Q: The target is a PRD domain-containing protein from Loigolactobacillus rennini, possibly just one domain of it: MTNDDIMASPDIKKMIADAKYPSRTKQVFNFTLIEMKKKQLRPTHTQLLVLANHLSEMVTRSNEHQQLTAVDPKLFDQVSRSAMEIAEKVTNKIGDLAESEKYVLSIHFEAAKQKA

The starting design is a 93-residue minibinder: SYRFLYALLVKVTQLRALYNLKNRSAGREPVSGDFLNFAIKIMINFEKLSEKQKKKFEKIAEKFLSKEITIENVDERVKFFEDLEKKFEEIVQ

The two are predicted to dock like this:
């Protein structure tokens, strides 16, 4: 399944189109798909839908200067380096986010690594 | 213990996404509760629990974790999670 096929999926298109900031969410989602592909992650369709929703909420928090609740980074010590690297790149692309965002986002990529 | 907490966070993010999808498909506004914020609260406070309290919560939470969330069952799964939130708060008090 190509990134173009994913972007064409009706429910993913709807999730992005109905986001509070659709253009920015689409840009971020596409960037995230590229980074996941570089790390050879193969997310399921459900995982992609979940990710699209979560990214739309991160973009909203960034644009509206809202901060996700702080987390203890030690809770995420078992997340793989590859999953955390993607999370950091995506969080930095969005910008103006609480540090907790990369840790929570990293779980999405870690879960995708466990599915072939 | 980290495996349990990560599984819970994943399940809650699945719940949020499917609930949002269902509401949007029905023409309703997304009624996203603070499911993510509460899952984070559980992760933070779970590590402070006694081993007895941890086992008690893990047993209760297994019923939430073990069932697949679908568009068809998401409303029931939301109610289950809301009940799970209340039970967690009772354990930490």
């Amino acid at each position: 399944m190509t990134n173009d096929d994913i972007m064409a999926s009706p429910d993913i298109k709807k999730m992005i189109a109905d986001a509070k900031y659709p253009s920015r969410t689409k840009q971020v989602f596409n960037f995230t798909l590229i980074e996941m592909k570089k790390k050879q992650l193969r997310p399921t369709h459900t995982q992609l839908l979940v990710l699209a929703n979560h990214l739309s909420e991160m973009v909203t928090r960034s644009n509206e200067h809202q901060q996700l609740t702080a987390v203890d980074p030690k809770l995420f010590d078992q997340v793989s380096r590859s999953a955390m690297e993607i999370a950091e790149k995506v969080t930095n692309k969005i910008g103006d986010l609480a540090e907790s965002e990369k840790y929570v986002l990293s779980i999405h990529f870690e879960a995708a690594k466990q599915k072939a | 213990s980290y495996r349990f907490l990560y599984a819970l966070l994943v399940k809650v993010t699945q719940l949020r996404a499917l609930y949002n999808l269902k509401n949007r498909s029905a023409g309703r506004e997304p009624v996203s509760g603070d499911f993510l914020n509460f899952a984070i609260k559980i992760m933070i406070n779970f590590e402070k629990l006694s081993e007895k309290q941890k086992k008690k919560f893990e047993k209760i939470a297994e019923k939430f974790l073990s069932k697949e969330i679908t568009i068809e069952n998401v409303d029931e799964r939301v109610k289950f999670f809301e009940d799970l939130e209340k039970k967690f708060e009772e354990i930490v008090q």

Where do they meet?

A: The binder lays two helices on a largely helical site. Along helix 1, binder Y2, Y6 and L9 cover a patch formed by target L75, Q78, V79 and I107, while later residues reach target H108, V50, N53, E57 and D18. Helix 2 meets target L68, T69, V71, L75, F76 and V104. All structures and outcomes here are computed predictions, and none is a measurement.

Q: Call the best design so far the reference. What happens in the first step, the binder mutation V10N?

A: It is predicted to improve binding and becomes the reference. Valine and asparagine both only graze target I107 and A111. Binder L9 gains contact with target V104, which may help, but the contacts at position 10 offer no explanation.

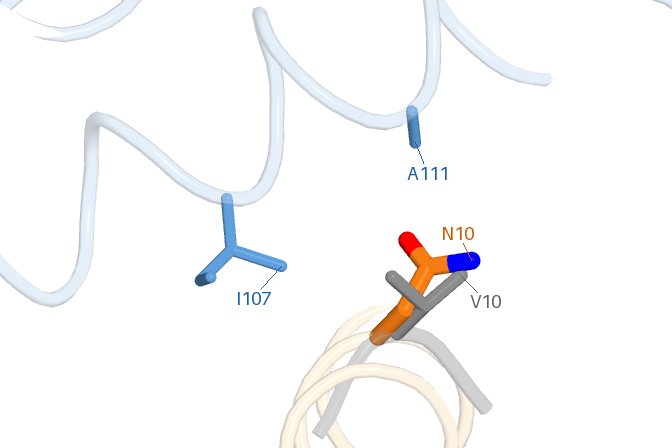
V10N beside target I107 and A111, with the old side chain gray, the new one orange and target residues blue. Only one of the repeated predictions is pictured each time, with dashes for its possible hydrogen bonds; only those that persist from model to model count as bonds in the text.

Q: What about Y6A, Q14H, S25N and E47A together?

A: The modelled interaction gets much weaker, so the reference stays. Binder Y6 hydrogen-bonds to the backbone of target L75 and Q78 and rests against both, along with F76, V79 and I107. Alanine there hardly reaches I107. Binder position 47 also loses most of its contact with target L75, while 14 and 25 keep their partners. Losing the tyrosine is a plausible cause, but this step cannot isolate it.

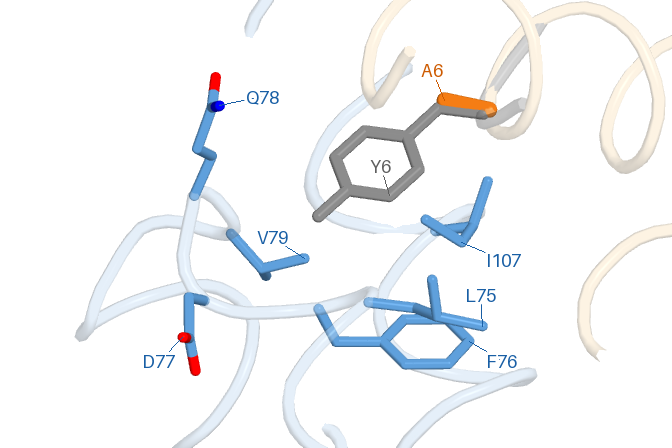
Y6A with target L75 through V79 and I107.

Q: And Y2W, Y6I, N10F and T13I?

A: The calculation strongly disfavors the set, and it is dropped. In the reference, both binder tyrosines lie against target L75 and Q78, binder T13 meets target H108, and binder N10 makes little contact. The variant cannot be placed reliably, so its contacts are unknown and no single mutation takes the blame.

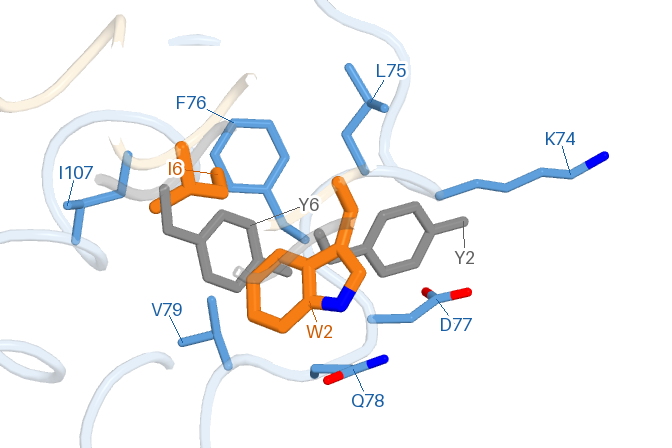
Y6I and Y2W with target K74 through V79 and I107.

Q: What does L36P do?

A: It is predicted to impair binding severely and is discarded. Binder L36 sits against target L68 and V104, whereas proline makes no lasting contact. Farther off, binder N20 loses its hydrogen bond to target N53, and binder L9 and R24 lose packing. Proline both removes a hydrophobic contact and may distort helix 2.

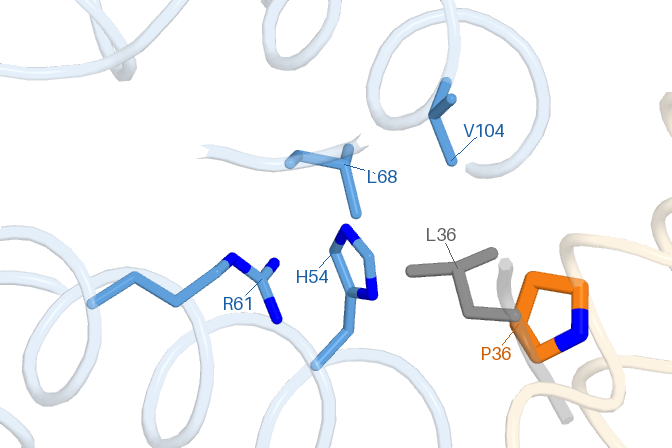
L36P with target H54, R61, L68 and V104.

Q: How does Y6L fare alone?

A: The modelled interaction becomes far weaker, and tyrosine stays. No dependable bound arrangement emerges. Leucine has neither the ring that fills the patch around target F76 nor a hydroxyl to offer the target backbone, so hydrophobicity alone seems insufficient.

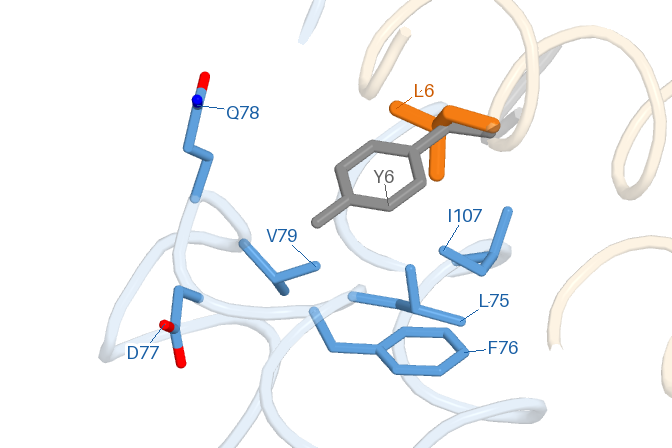
Y6L with target L75 through V79 and I107.

Q: What about Q14T?

A: This mutation is favored by the calculation and joins V10N in the reference. Both side chains lean on target V50. The short, branched threonine may suit that valine better than a flexible glutamine, though the unchanged contacts do not establish why.

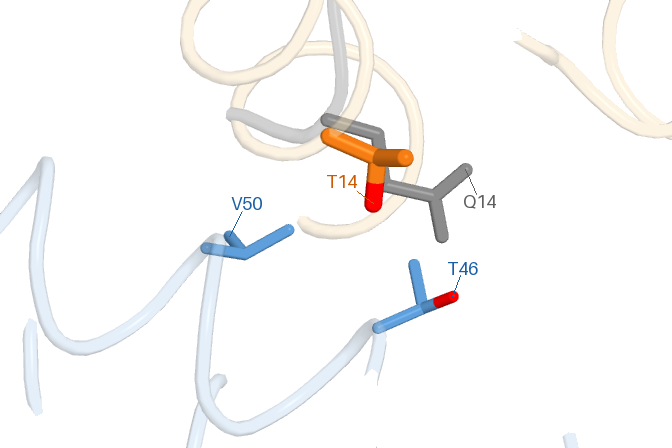
Q14T with target T46 and V50.

Q: What if Y6 becomes histidine?

A: Y6H is predicted to impair binding and is not kept. Histidine retains the hydrogen bond to the target L75 backbone and the contact with I107, but loses the bond to Q78 and the rest of tyrosine's packing. A smaller polar ring apparently does only part of the job.

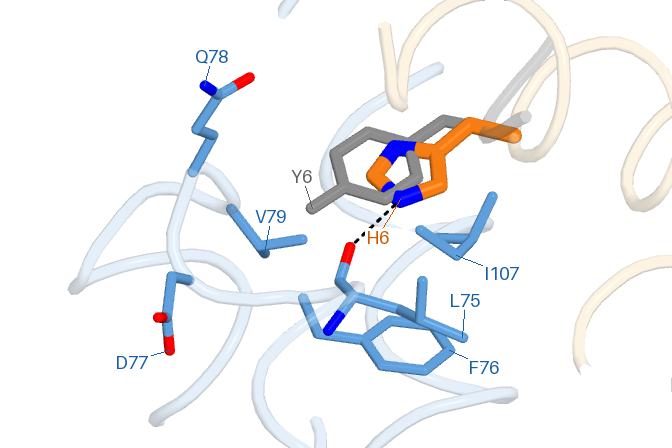
Y6H with target L75 through V79 and I107.

Q: And A17G?

A: The modelled interaction gets weaker, so alanine remains. Its methyl group nestles against target V50 and N53, which glycine only skims. New contacts from binder L9 to target F76 and binder L21 to target M15 do not make up the difference. Glycine's flexibility may also destabilize helix 1.

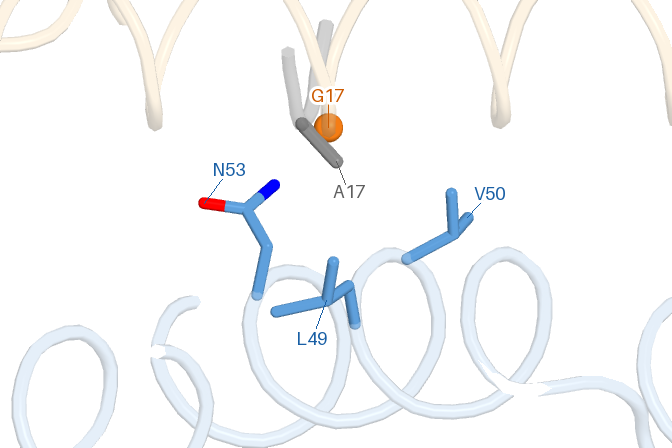
A17G with target L49, V50 and N53.

Q: What comes of L36A?

A: It is heavily disfavored by the calculation and set aside. Leucine's contact with target L68 disappears, and binder N20 again loses its hydrogen bond to target N53. Since alanine suits helices, the loss of leucine's bulk probably matters for both this variant and the proline one.

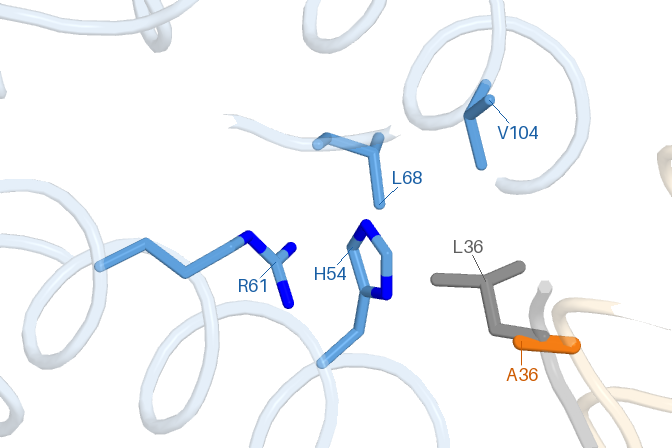
L36A with target H54, R61, L68 and V104.

Q: What does Y6L do now that the reference carries T14?

A: Again it is predicted to impair binding greatly, and the reference holds. This time the contacts can be read: leucine keeps target I107 but gives up tyrosine's backbone hydrogen bonds and packing along the target's L75 to V79 loop. Binder Y2 gains a bond to the target Q78 backbone, evidently too little to compensate.

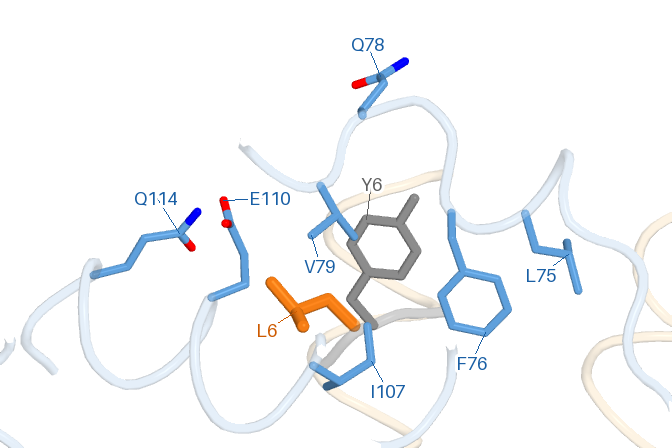
Y6L with target L75, F76, Q78, V79, I107, E110 and Q114.

Q: How about G33S?

A: Predicted binding is about the same, so it is not adopted. Neither residue in this binder loop holds a contact with the target. Hydrogen bonds appear elsewhere, from binder R3, R16 and R24, without a net benefit.

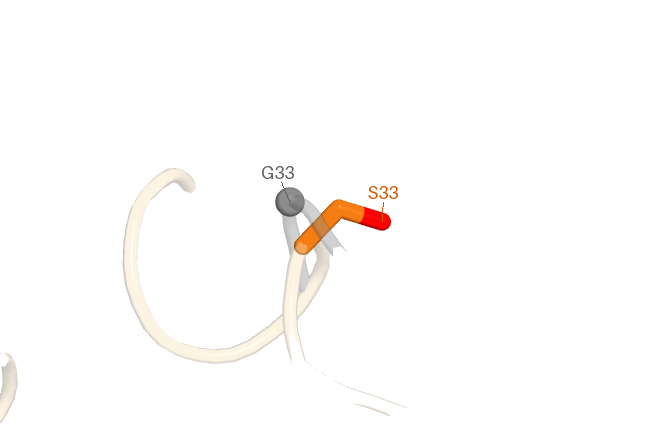
G33S, with no target residue near enough to show.

Q: And L21A?

A: The calculation is essentially indifferent, and leucine stays. Binder L21 only brushes target K14, M15 and L49, and alanine still brushes M15, so there seems to be little packing to lose.

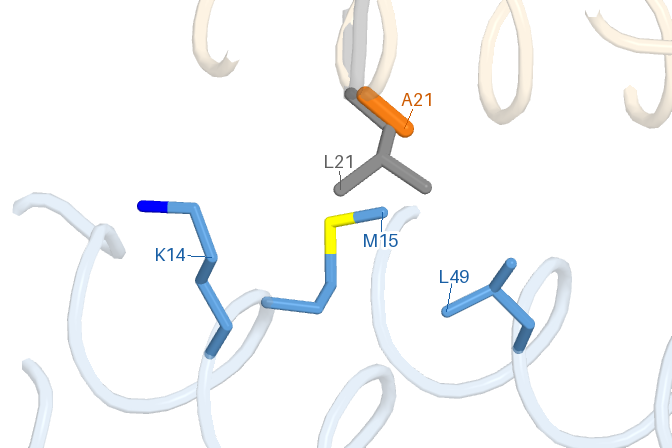
L21A with target K14, M15 and L49.

Q: What happens with Y2L, A17P, L36Y and I40Y?

A: The modelled interaction is much weaker, and all are dropped. No trustworthy placement is found. In the reference, binder I40 fits among target L68, T69, V71 and V104, with binder L36 alongside. Tyrosines might crowd that surface, proline might bend helix 1, and leucine might serve target L75 and Q78 less well, but these effects cannot be separated.

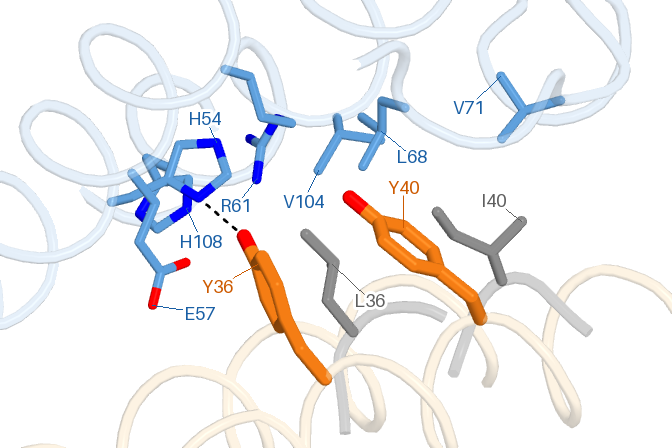
I40Y and L36Y with target H54, E57, R61, L68, V71, V104 and H108.

Q: What does the charge reversal R16E do?

A: It is predicted to impair binding sharply and is rejected. Arginine forms a salt bridge with target E57, whereas glutamate puts a negative charge beside it. Binder Y6 also loses packing with target L75, and binder L9 with target V104. Repulsion is a likely cause, and the value of the bridge itself remains open.

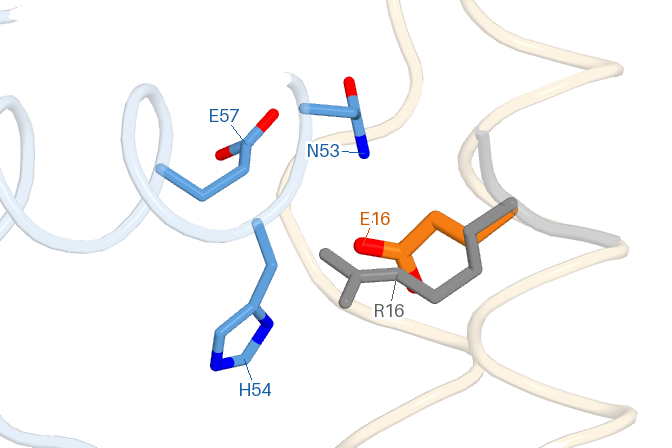
R16E with target N53, H54 and E57.

Q: And L21N?

A: The calculation disfavors it by a wide margin, so the reference is unchanged. Leucine's light contacts with target K14, M15 and L49 shrink to a light one with L49. That hardly explains the result, given that alanine is tolerated. A polar amide may be costly near these mostly nonpolar neighbors.

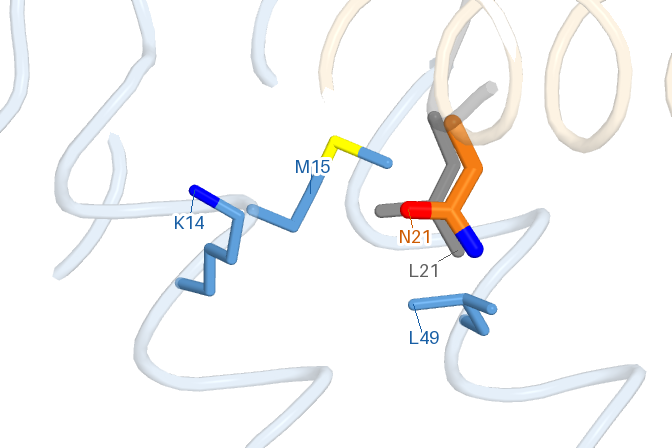
L21N with target K14, M15 and L49.

Q: What about S1D?

A: The modelled interaction holds about level, and serine is retained. Either residue, at the tip of the binder chain, makes only glancing contact with target Q78.

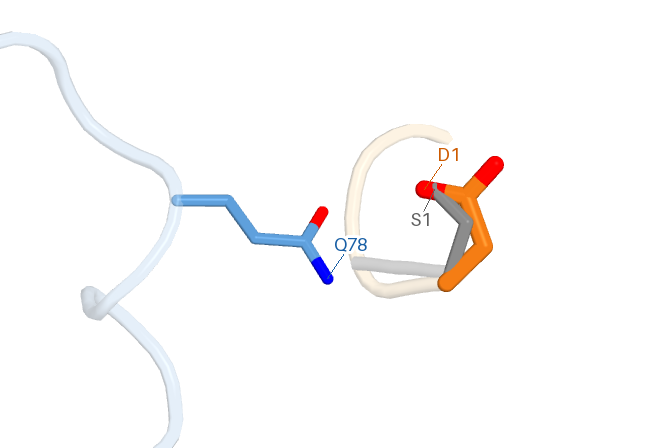
S1D beside target Q78.

Q: How does R24I fare?

A: The modelled interaction gets stronger, and R24I enters the reference. Arginine rests on target D18, while isoleucine meets both D18 and K14. Binder L21 also settles against target D11, M15 and L49. A compact hydrophobic side chain may let this end of helix 1 sit more snugly.

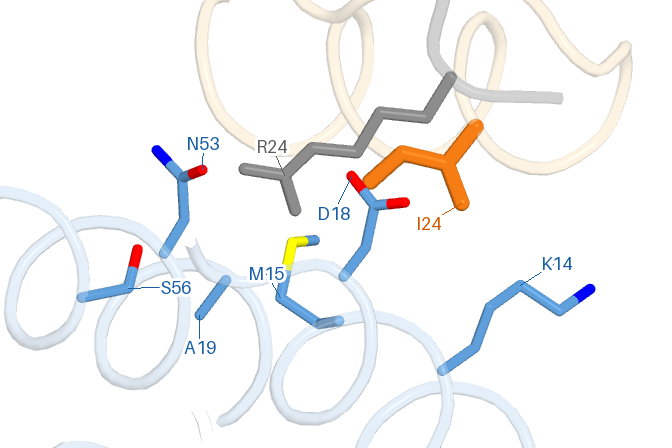
R24I with target K14, M15, D18, A19, N53 and S56.

Q: And T13L?

A: Predicted binding scarcely changes, so the reference keeps threonine. Its packing against target H108 gives way to leucine's faint contacts with target V50 and H54, suggesting some tolerance at this position.

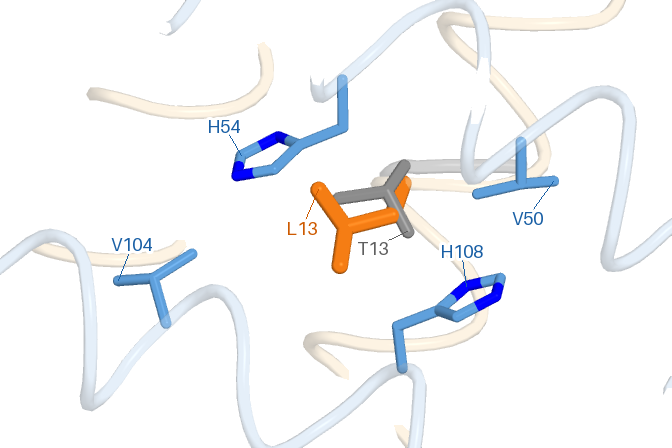
T13L with target V50, H54, V104 and H108.

Q: What about Y2H, T13L, R16L and S25E together?

A: The combination is predicted to improve binding and becomes the reference. Binder H2 keeps tyrosine's contacts with target L75 and Q78 and adds hydrogen bonds to D77 and the L75 backbone. Binder L13 now lies against target H54 as well as H108. Binder L16 makes little contact, giving up the bridge to target E57 but also removing a positive charge near target R61. Where serine only grazes target K14, binder E25 forms a salt bridge, though it approaches the like charge of target D11. No mutation can be credited individually, and T13L alone is neutral.

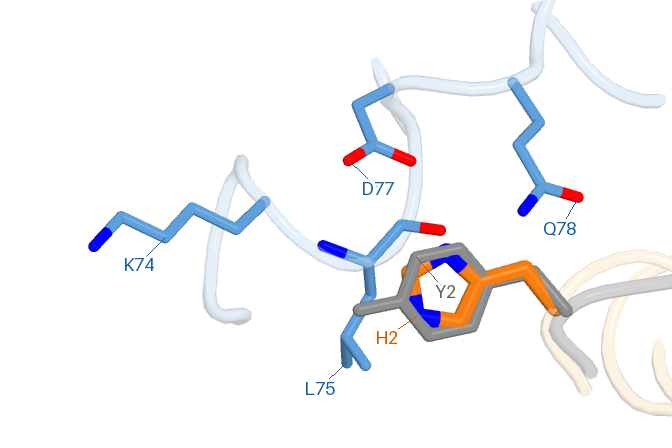
Y2H with target K74, L75, D77 and Q78.

Q: Which design is best overall?

A: This reference, carrying Y2H, V10N, T13L, Q14T, R16L, R24I and S25E. Its modelled interaction is far stronger than the starting design's, and its interface is predicted with confidence.

Its sequence is: SHRFLYALLNKVLTLLALYNLKNIEAGREPVSGDFLNFAIKIMINFEKLSEKQKKKFEKIAEKFLSKEITIENVDERVKFFEDLEKKFEEIVQ

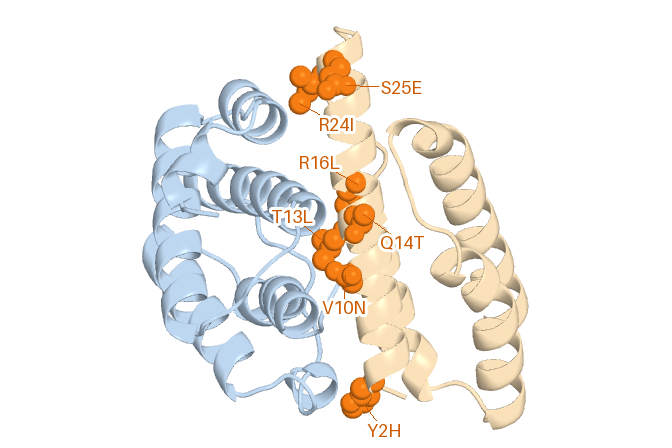
The final complex, with the target pale blue, the binder pale orange and side chains that differ from the start as orange spheres.

Q: What does this target want from a binder?

A: The predictions favor tyrosine at binder position 6, where it spans the target's L75 to V79 loop and I107 while hydrogen-bonding to the loop backbone. They also favor leucine at 36 against target L68, and alanine at 17 and threonine at 14 against target V50. Isoleucine is preferred to arginine at 24, near target M15 and D18, and asparagine to valine at 10, for unclear reasons.

Binder L9, I40 and M43 supply further hydrophobic contact, and binder N20 and N37 hydrogen-bond to target N53 and T69, though no step tests them singly. Binder H2, L13, L16 and E25 are supported only as a group.

The predictions argue against smaller side chains at binder position 6, alanine or proline at 36, glycine at 17, asparagine at 21, and a negative charge at 16 beside target E57.